# Nanobody mutations against a Stage 0 sporulation protein A homolog

Target, from Eubacteriales (possibly a single domain of the protein): MKRKLLIVDDEQGIVDMMRSYFSEAYDVLTAYNGKEAIQKAQMQPDLILMDINMPGMDGLSVCRNIRNHVTCPILFCERLLKIGQWSNNK

Starting nanobody (VHH): QVQLVESGGGLVQAGGSLRLSCAASGFTSDDYATAWYRQAPGKEREWVAAIISEDDETRYADSVKGRFTISRDNAKNTVYLQMNSLKPEDTAVYYCNVNIFYDNDPYDEYWGQGTQVTVSA

Here is the predicted structure of the unmutated complex.
């Protein structure tokens, strides 16, 4: 019943923090690099949070590889770290 | 040359079972994902289930959850879709989709030719 959320970031700590934050509401899938992201996209997530700046295959390259397979929104975020940091003025 | 051979389709009465197979050959990567899609006449192709080779993680479309099971036999390079409690709404051509991953390049995508599943009332 929960919608599927794929979180993609090469920094394990960020992914783990975001998984912990979202797991109450979502069936969370995680990927730590572009290859894993393409693999997990085959599970048809309902939303993808995608870090752009990853070593090797970056988030834009991942999007090109999966855009014909997934119909869900892909949110490109240079600031996935900032989503996990809520001590600021927002 | 990568080849995908789907099999196991056929005609079955509602409530029955079928097992589809997708046998893959012609590649050596251990990093691949297999998905089943289906397309009924006049409808768009719809995702059914997927399995990831690395950890055997699986997910299912809501319409088949609890009735269909995807599994893998590494020794045979074959992925199965066990379909139980079949309904007329499951009538479609079922396609195997394999995505093979390489370190330096975009993945290679392959589709089978499809196998017909027909479920009579």

The site centers on the target's helical stretch from Lys35 to Met43, with Asn65 and His69 on one flank and the strand residues Lys4 and Asp27 on the other. Numbering is sequential along each chain and follows no antibody scheme.

Every structure and outcome here is computed, and none is measured. Each step applies mutations to the incumbent, the best design so far.

## 1. D105M + Y107L

D105M + Y107L is predicted to be harmless, with no real gain, so the incumbent stays. In CDR3, Met105 only grazes the target's Asn65, where Asp105 has no steady contact. Leu107, like the tyrosine, packs against the target's Ile38 and hydrogen-bonds to Asn65, now through its own backbone. An aromatic ring seems dispensable here.

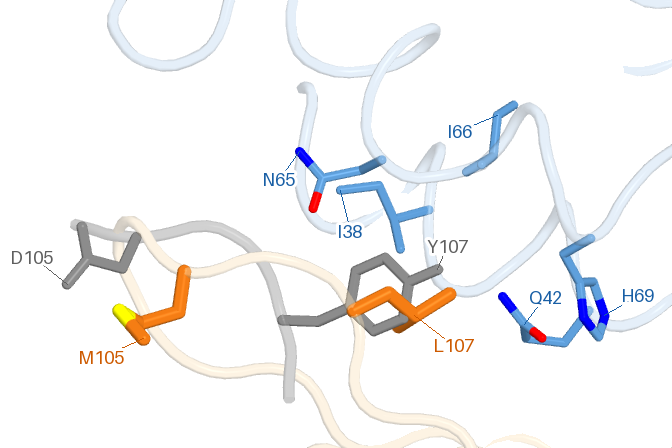
Y107L and D105M near target Ile38, Asn65 and His69, with old side chains gray, new ones orange and target residues blue. Throughout, dashed lines are the polar contacts of just the one model drawn; the text follows the consensus of the predictions, so the two can differ.

## 2. A33T + T58L

A33T + T58L comes out ahead in the prediction and becomes the incumbent. Thr33 in CDR1 rests against the target's Gln42, as alanine does, while CDR2 position 58 still only brushes the target's Met43. Threonine may fill the space better, but the unchanged contacts do not explain the gain.

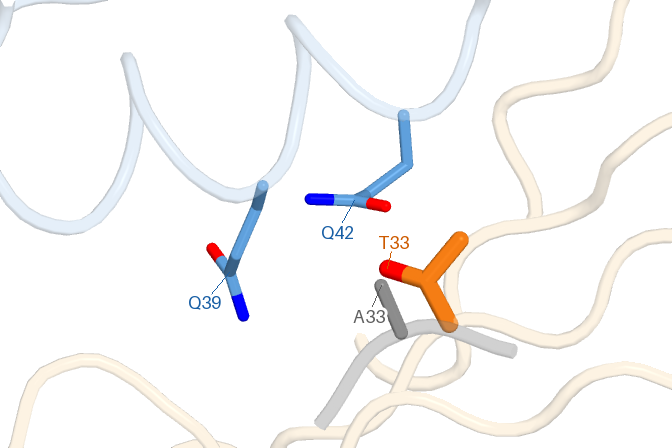
A33T beside target Gln39 and Gln42.

## 3. T33H + A50L

T33H + A50L is predicted to be very harmful and is dropped. The model cannot place this variant with confidence. The incumbent's Thr33 and Ala50 (CDR2) sit against target Gln42 and Met43, so enlarging both plausibly crowds the helix.

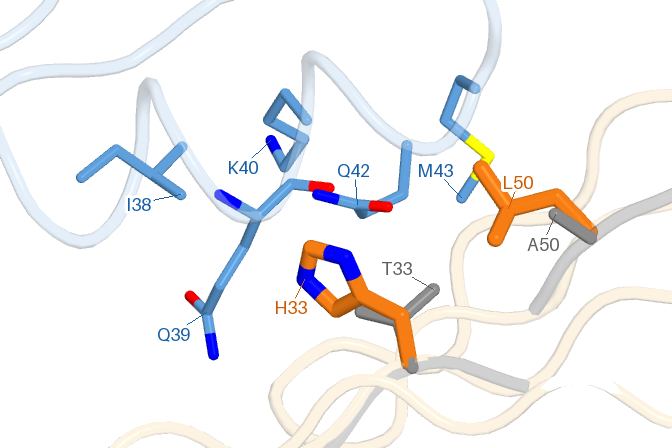
T33H and A50L, laid onto the incumbent's pose, near target Gln39, Gln42 and Met43.

## 4. N99L + F101T

N99L + F101T is predicted to stabilize the complex and is carried forward. In CDR3, Leu99 trades asparagine's hydrogen bond to target Gln42 for packing against Gln42 and His69. Thr101 keeps phenylalanine's contacts with target Ile38 and Gln39 and adds a hydrogen bond to Gln39.

The binder's Thr33 and Ala50 also gain helix contacts, while its Arg59 leaves target Leu29. A closer fit to the helix may explain the benefit, though neither mutation can be credited alone.

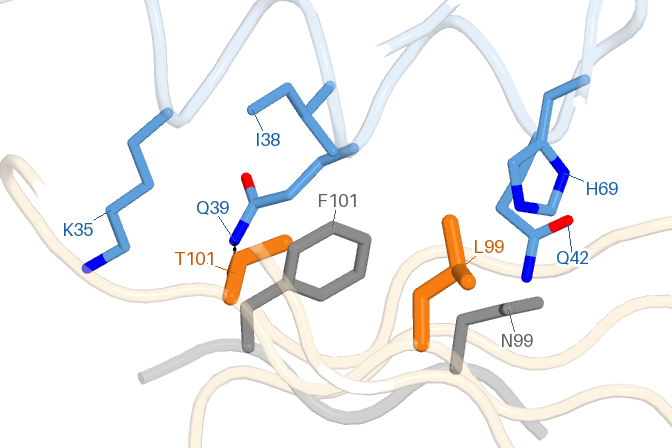
F101T and N99L among target Ile38, Gln39, Gln42 and His69.

## 5. I52Y + L99H + Y107Q

I52Y + L99H + Y107Q finishes level in the prediction, leaving the incumbent in place. Tyr52 in CDR2 retains isoleucine's packing on target Gln39 and Lys40 but exchanges Met43 for Glu36. His99 gives up target His69 and hydrogen-bonds to Gln39 and Gln42. Gln107 preserves the Ile38 contact and the bond to Asn65's backbone. The new polar contacts may simply offset lost packing.

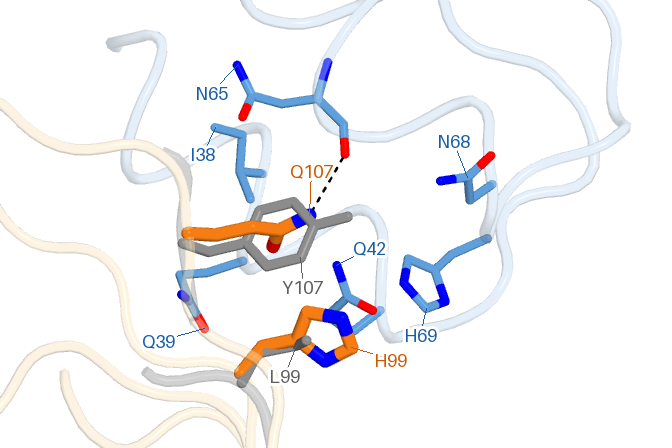
Y107Q and L99H near target Gln39, Gln42, Asn65 and His69.

## 6. N97S + D103Y

N97S + D103Y is predicted to destabilize the complex severely and is discarded. No reliable pose emerges. In the incumbent's CDR3, Asn97 hydrogen-bonds to target Gln42 and Asp103 forms a salt bridge with target Lys35. Serine may be too short for the first role, and tyrosine lacks the charge for the second.

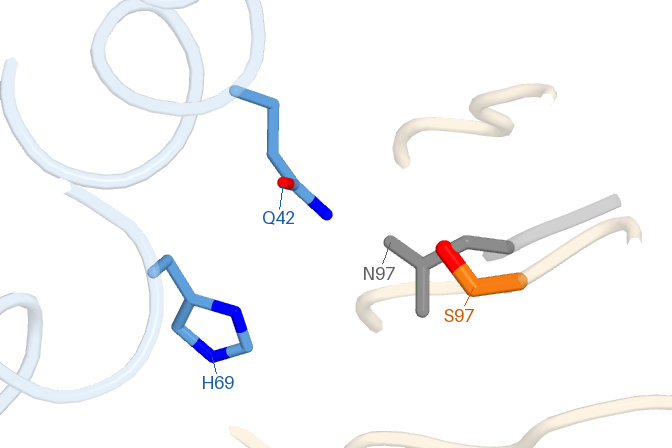
N97S near target Gln42 and His69.

## 7. I51Y + L58Y + T101I

I51Y + L58Y + T101I falls far behind in the prediction and is not kept. Both CDR2 tyrosines merely skim target Met43, which Leu58 already does and Ile51 does not. Ile101 packs against target Lys35, Ile38 and Gln39, but has no hydroxyl to bond with Gln39. The binder also loses hydrogen bonds from Thr33 to Gln42 and from Tyr37 to Gln44. These losses may contribute, as may the added bulk in CDR2.

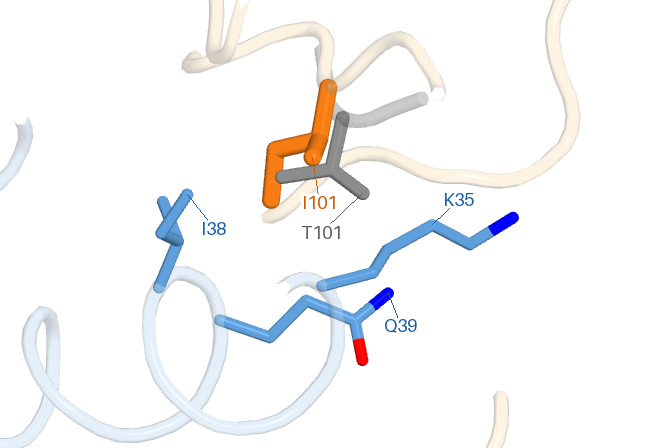
T101I against target Lys35, Ile38 and Gln39.

## 8. T34V + I51M + L58T

T34V + I51M + L58T is predicted to boost binding and gives the new incumbent. Val34 in CDR1 loses threonine's faint touch on target Gln42, Met51 gains one on Met43, and the restored Thr58 stays marginal. The Thr33 and Tyr37 hydrogen bonds vanish here too, so their loss alone is unlikely to explain step 7. The contacts do not account for this gain, which might come from packing within the nanobody.

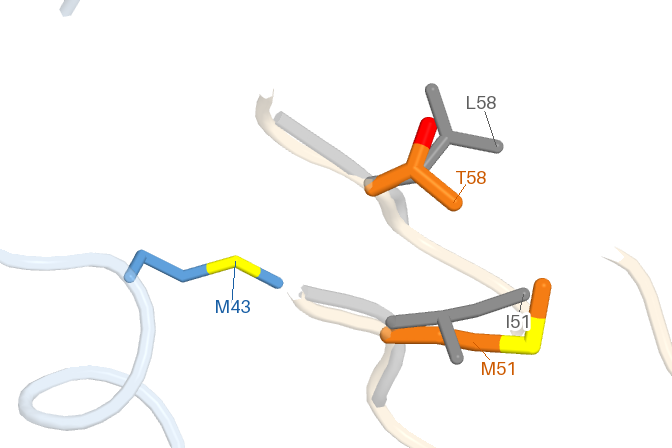
L58T and I51M near target Met43.

## 9. R59H + Y107T + E109S

R59H + Y107T + E109S is predicted to diminish binding sharply, and the incumbent stands. The variant has no dependable pose. Arg59 in CDR2 normally forms a salt bridge with target Asp27 and lies against Lys4 and Met43, while Tyr107 and Glu109 in CDR3 both hydrogen-bond to target His69. Shortening all three probably loosens both flanks at once.

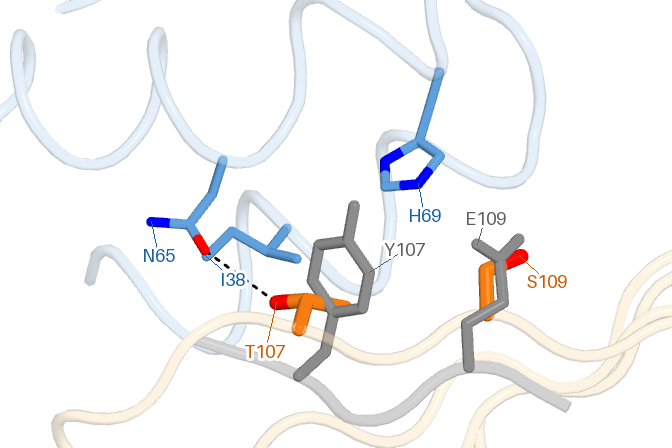
Y107T and E109S near target Ile38, Asn65 and His69.

## 10. T33S + A50N + I52Q

With T33S + A50N + I52Q, the design comes out far behind in the prediction and is set aside. Its position on the target is uncertain. The three original residues together cover target Gln39, Lys40, Gln42 and Met43. Putting polar amides at 50 and 52 probably suits the hydrophobic methionine poorly, and serine also removes a methyl group at 33.

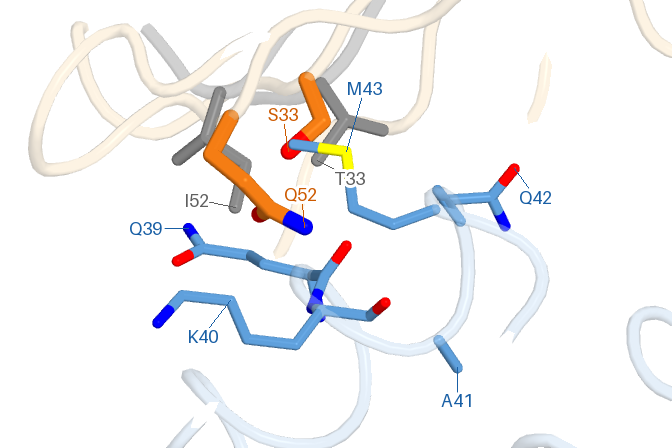
I52Q and T33S, laid onto the incumbent's pose, along target Gln39 to Met43.

## 11. T58D + L99I + E109V

T58D + L99I + E109V is predicted to be strongly harmful and is rejected. Asp58 remains at the fringe of target Met43, and Ile99 keeps leucine's partners, Gln42 and His69. Val109 touches target His69 but cannot hydrogen-bond as glutamate does. That loss is a possible cause, though with bonds gained elsewhere, the contacts hardly explain so large a drop.

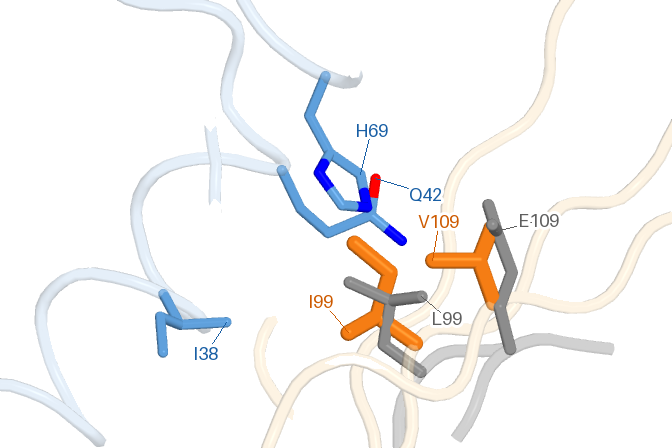
L99I and E109V near target Ile38, Gln42 and His69.

## 12. T33Y + N104I

T33Y + N104I is predicted to destabilize the complex greatly, so the incumbent remains. The model settles on no trustworthy arrangement. Asn104 in CDR3 has only a glancing contact with target Met57, whereas Thr33 nestles against Gln39 and Gln42. Crowding by tyrosine is the likelier explanation, although an effect on the CDR3 loop is possible.

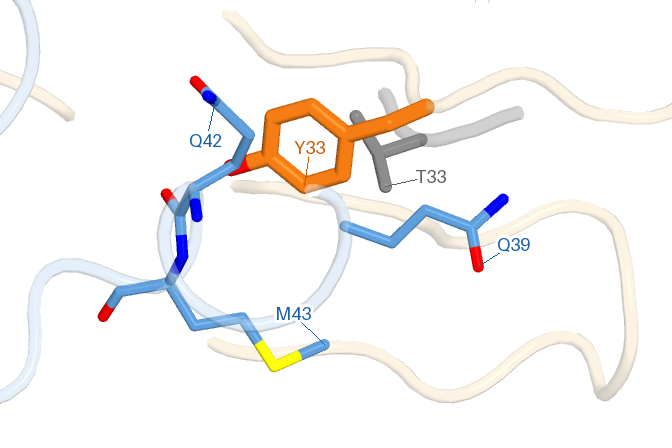
T33Y beside target Gln39, Gln42 and Met43.

## 13. T33A + D103G

T33A + D103G comes out behind in the prediction and is not adopted. Ala33 still packs against target Gln39 and Gln42 and adds a backbone hydrogen bond to Gln42. Gly103 loses the salt bridge to target Lys35 and makes no lasting contact. The missing charge pair is the most visible cost, but step 2 leaves open that alanine contributes too.

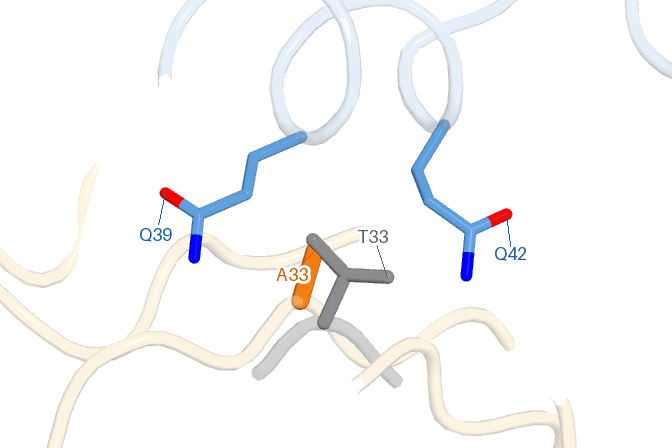
T33A beside target Gln39 and Gln42.

## 14. T33E + T58I + E109Q

T33E + T58I + E109Q is predicted to diminish binding heavily and is dropped. No convincing pose results. Glutamate brings length and charge to Thr33's spot against target Gln39 and Gln42, a plausible source of trouble. Position 58 is peripheral, and Gln109 could in principle still hydrogen-bond to target His69.

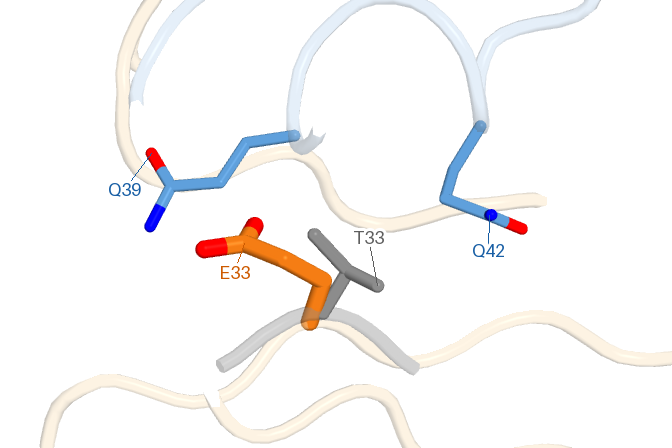
T33E, laid onto the incumbent's pose, next to target Gln39 and Gln42.

## 15. A50N + Y107N

A50N + Y107N lands far behind in the prediction, and the incumbent holds. Its placement is unresolved. As in step 10, a polar amide replaces the binder methyl group that faces target Met43. Asn107 may also be too short to span target Ile38 and Asn65, as tyrosine, leucine and glutamine do.

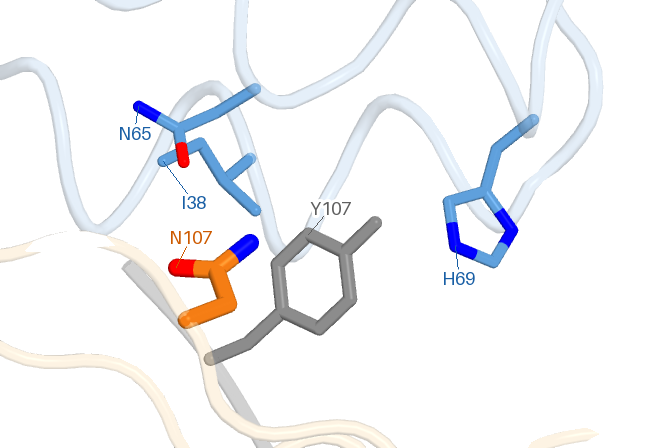
Y107N near target Ile38, Asn65 and His69.

## 16. T33M + T101F

T33M + T101F is predicted to be very harmful and is discarded. The model finds no credible pose. Phe101 cannot make threonine's hydrogen bond to target Gln39, yet it is compatible with a pose in the starting design. Suspicion therefore leans toward the long Met33 crowding Gln39 and Gln42.

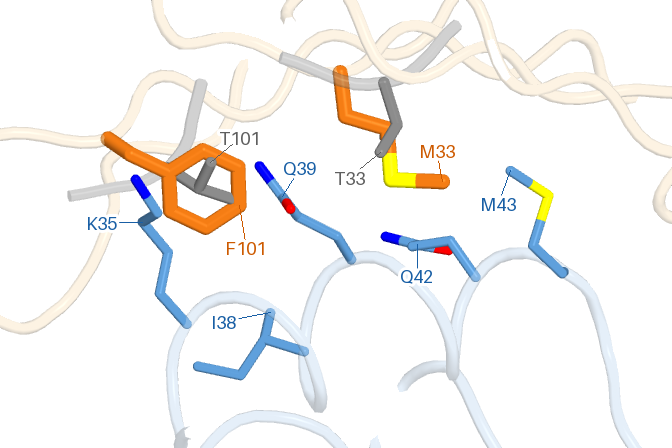
T101F and T33M along target Lys35, Ile38, Gln39, Gln42 and Met43.

## The final design

The best design is the incumbent from step 8, carrying A33T + T34V + I51M + N99L + F101T. It comes out far ahead of the start in the prediction, with moderate confidence in the modelled interface.

Final sequence: QVQLVESGGGLVQAGGSLRLSCAASGFTSDDYTVAWYRQAPGKEREWVAAMISEDDETRYADSVKGRFTISRDNAKNTVYLQMNSLKPEDTAVYYCNVLITYDNDPYDEYWGQGTQVTVSA

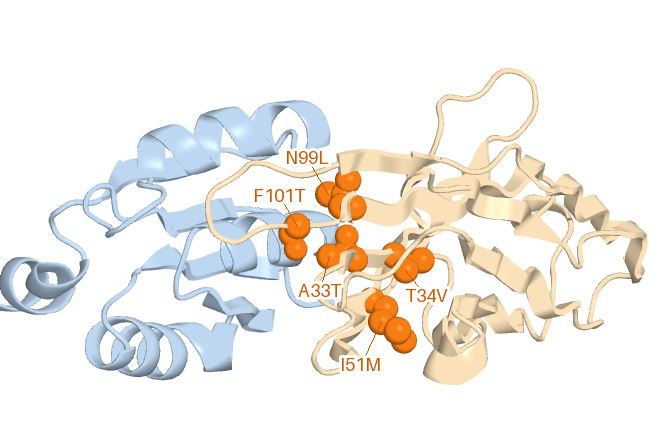
The final complex, with the target pale blue, the binder pale orange and side chains that differ from the start as orange spheres.

## What this target wants

The predictions favor a compact surface against the target helix. Binder Thr33 meets Gln39 and Gln42, Thr101 hydrogen-bonds to Gln39, and Leu99 packs against Gln42 and His69, with histidine a possible alternative at 99. Binder Trp47, Ala50 and Ile52 provide nonpolar cover for target Met43.

Around this center, the favored design pairs charges: binder Asp31 and Asp103 with target Lys35, Glu57 with Lys40, and Arg59 with Asp27. Binder position 107 appears to need enough reach for target Ile38 and Asn65, and Glu109 supplies a hydrogen bond to His69.

The predictions argue against large side chains at binder position 33, against anything bigger than alanine at 50, and against removing the polar contacts of 59, 103 and 109. Because every step combines mutations, these preferences for single positions remain inferences.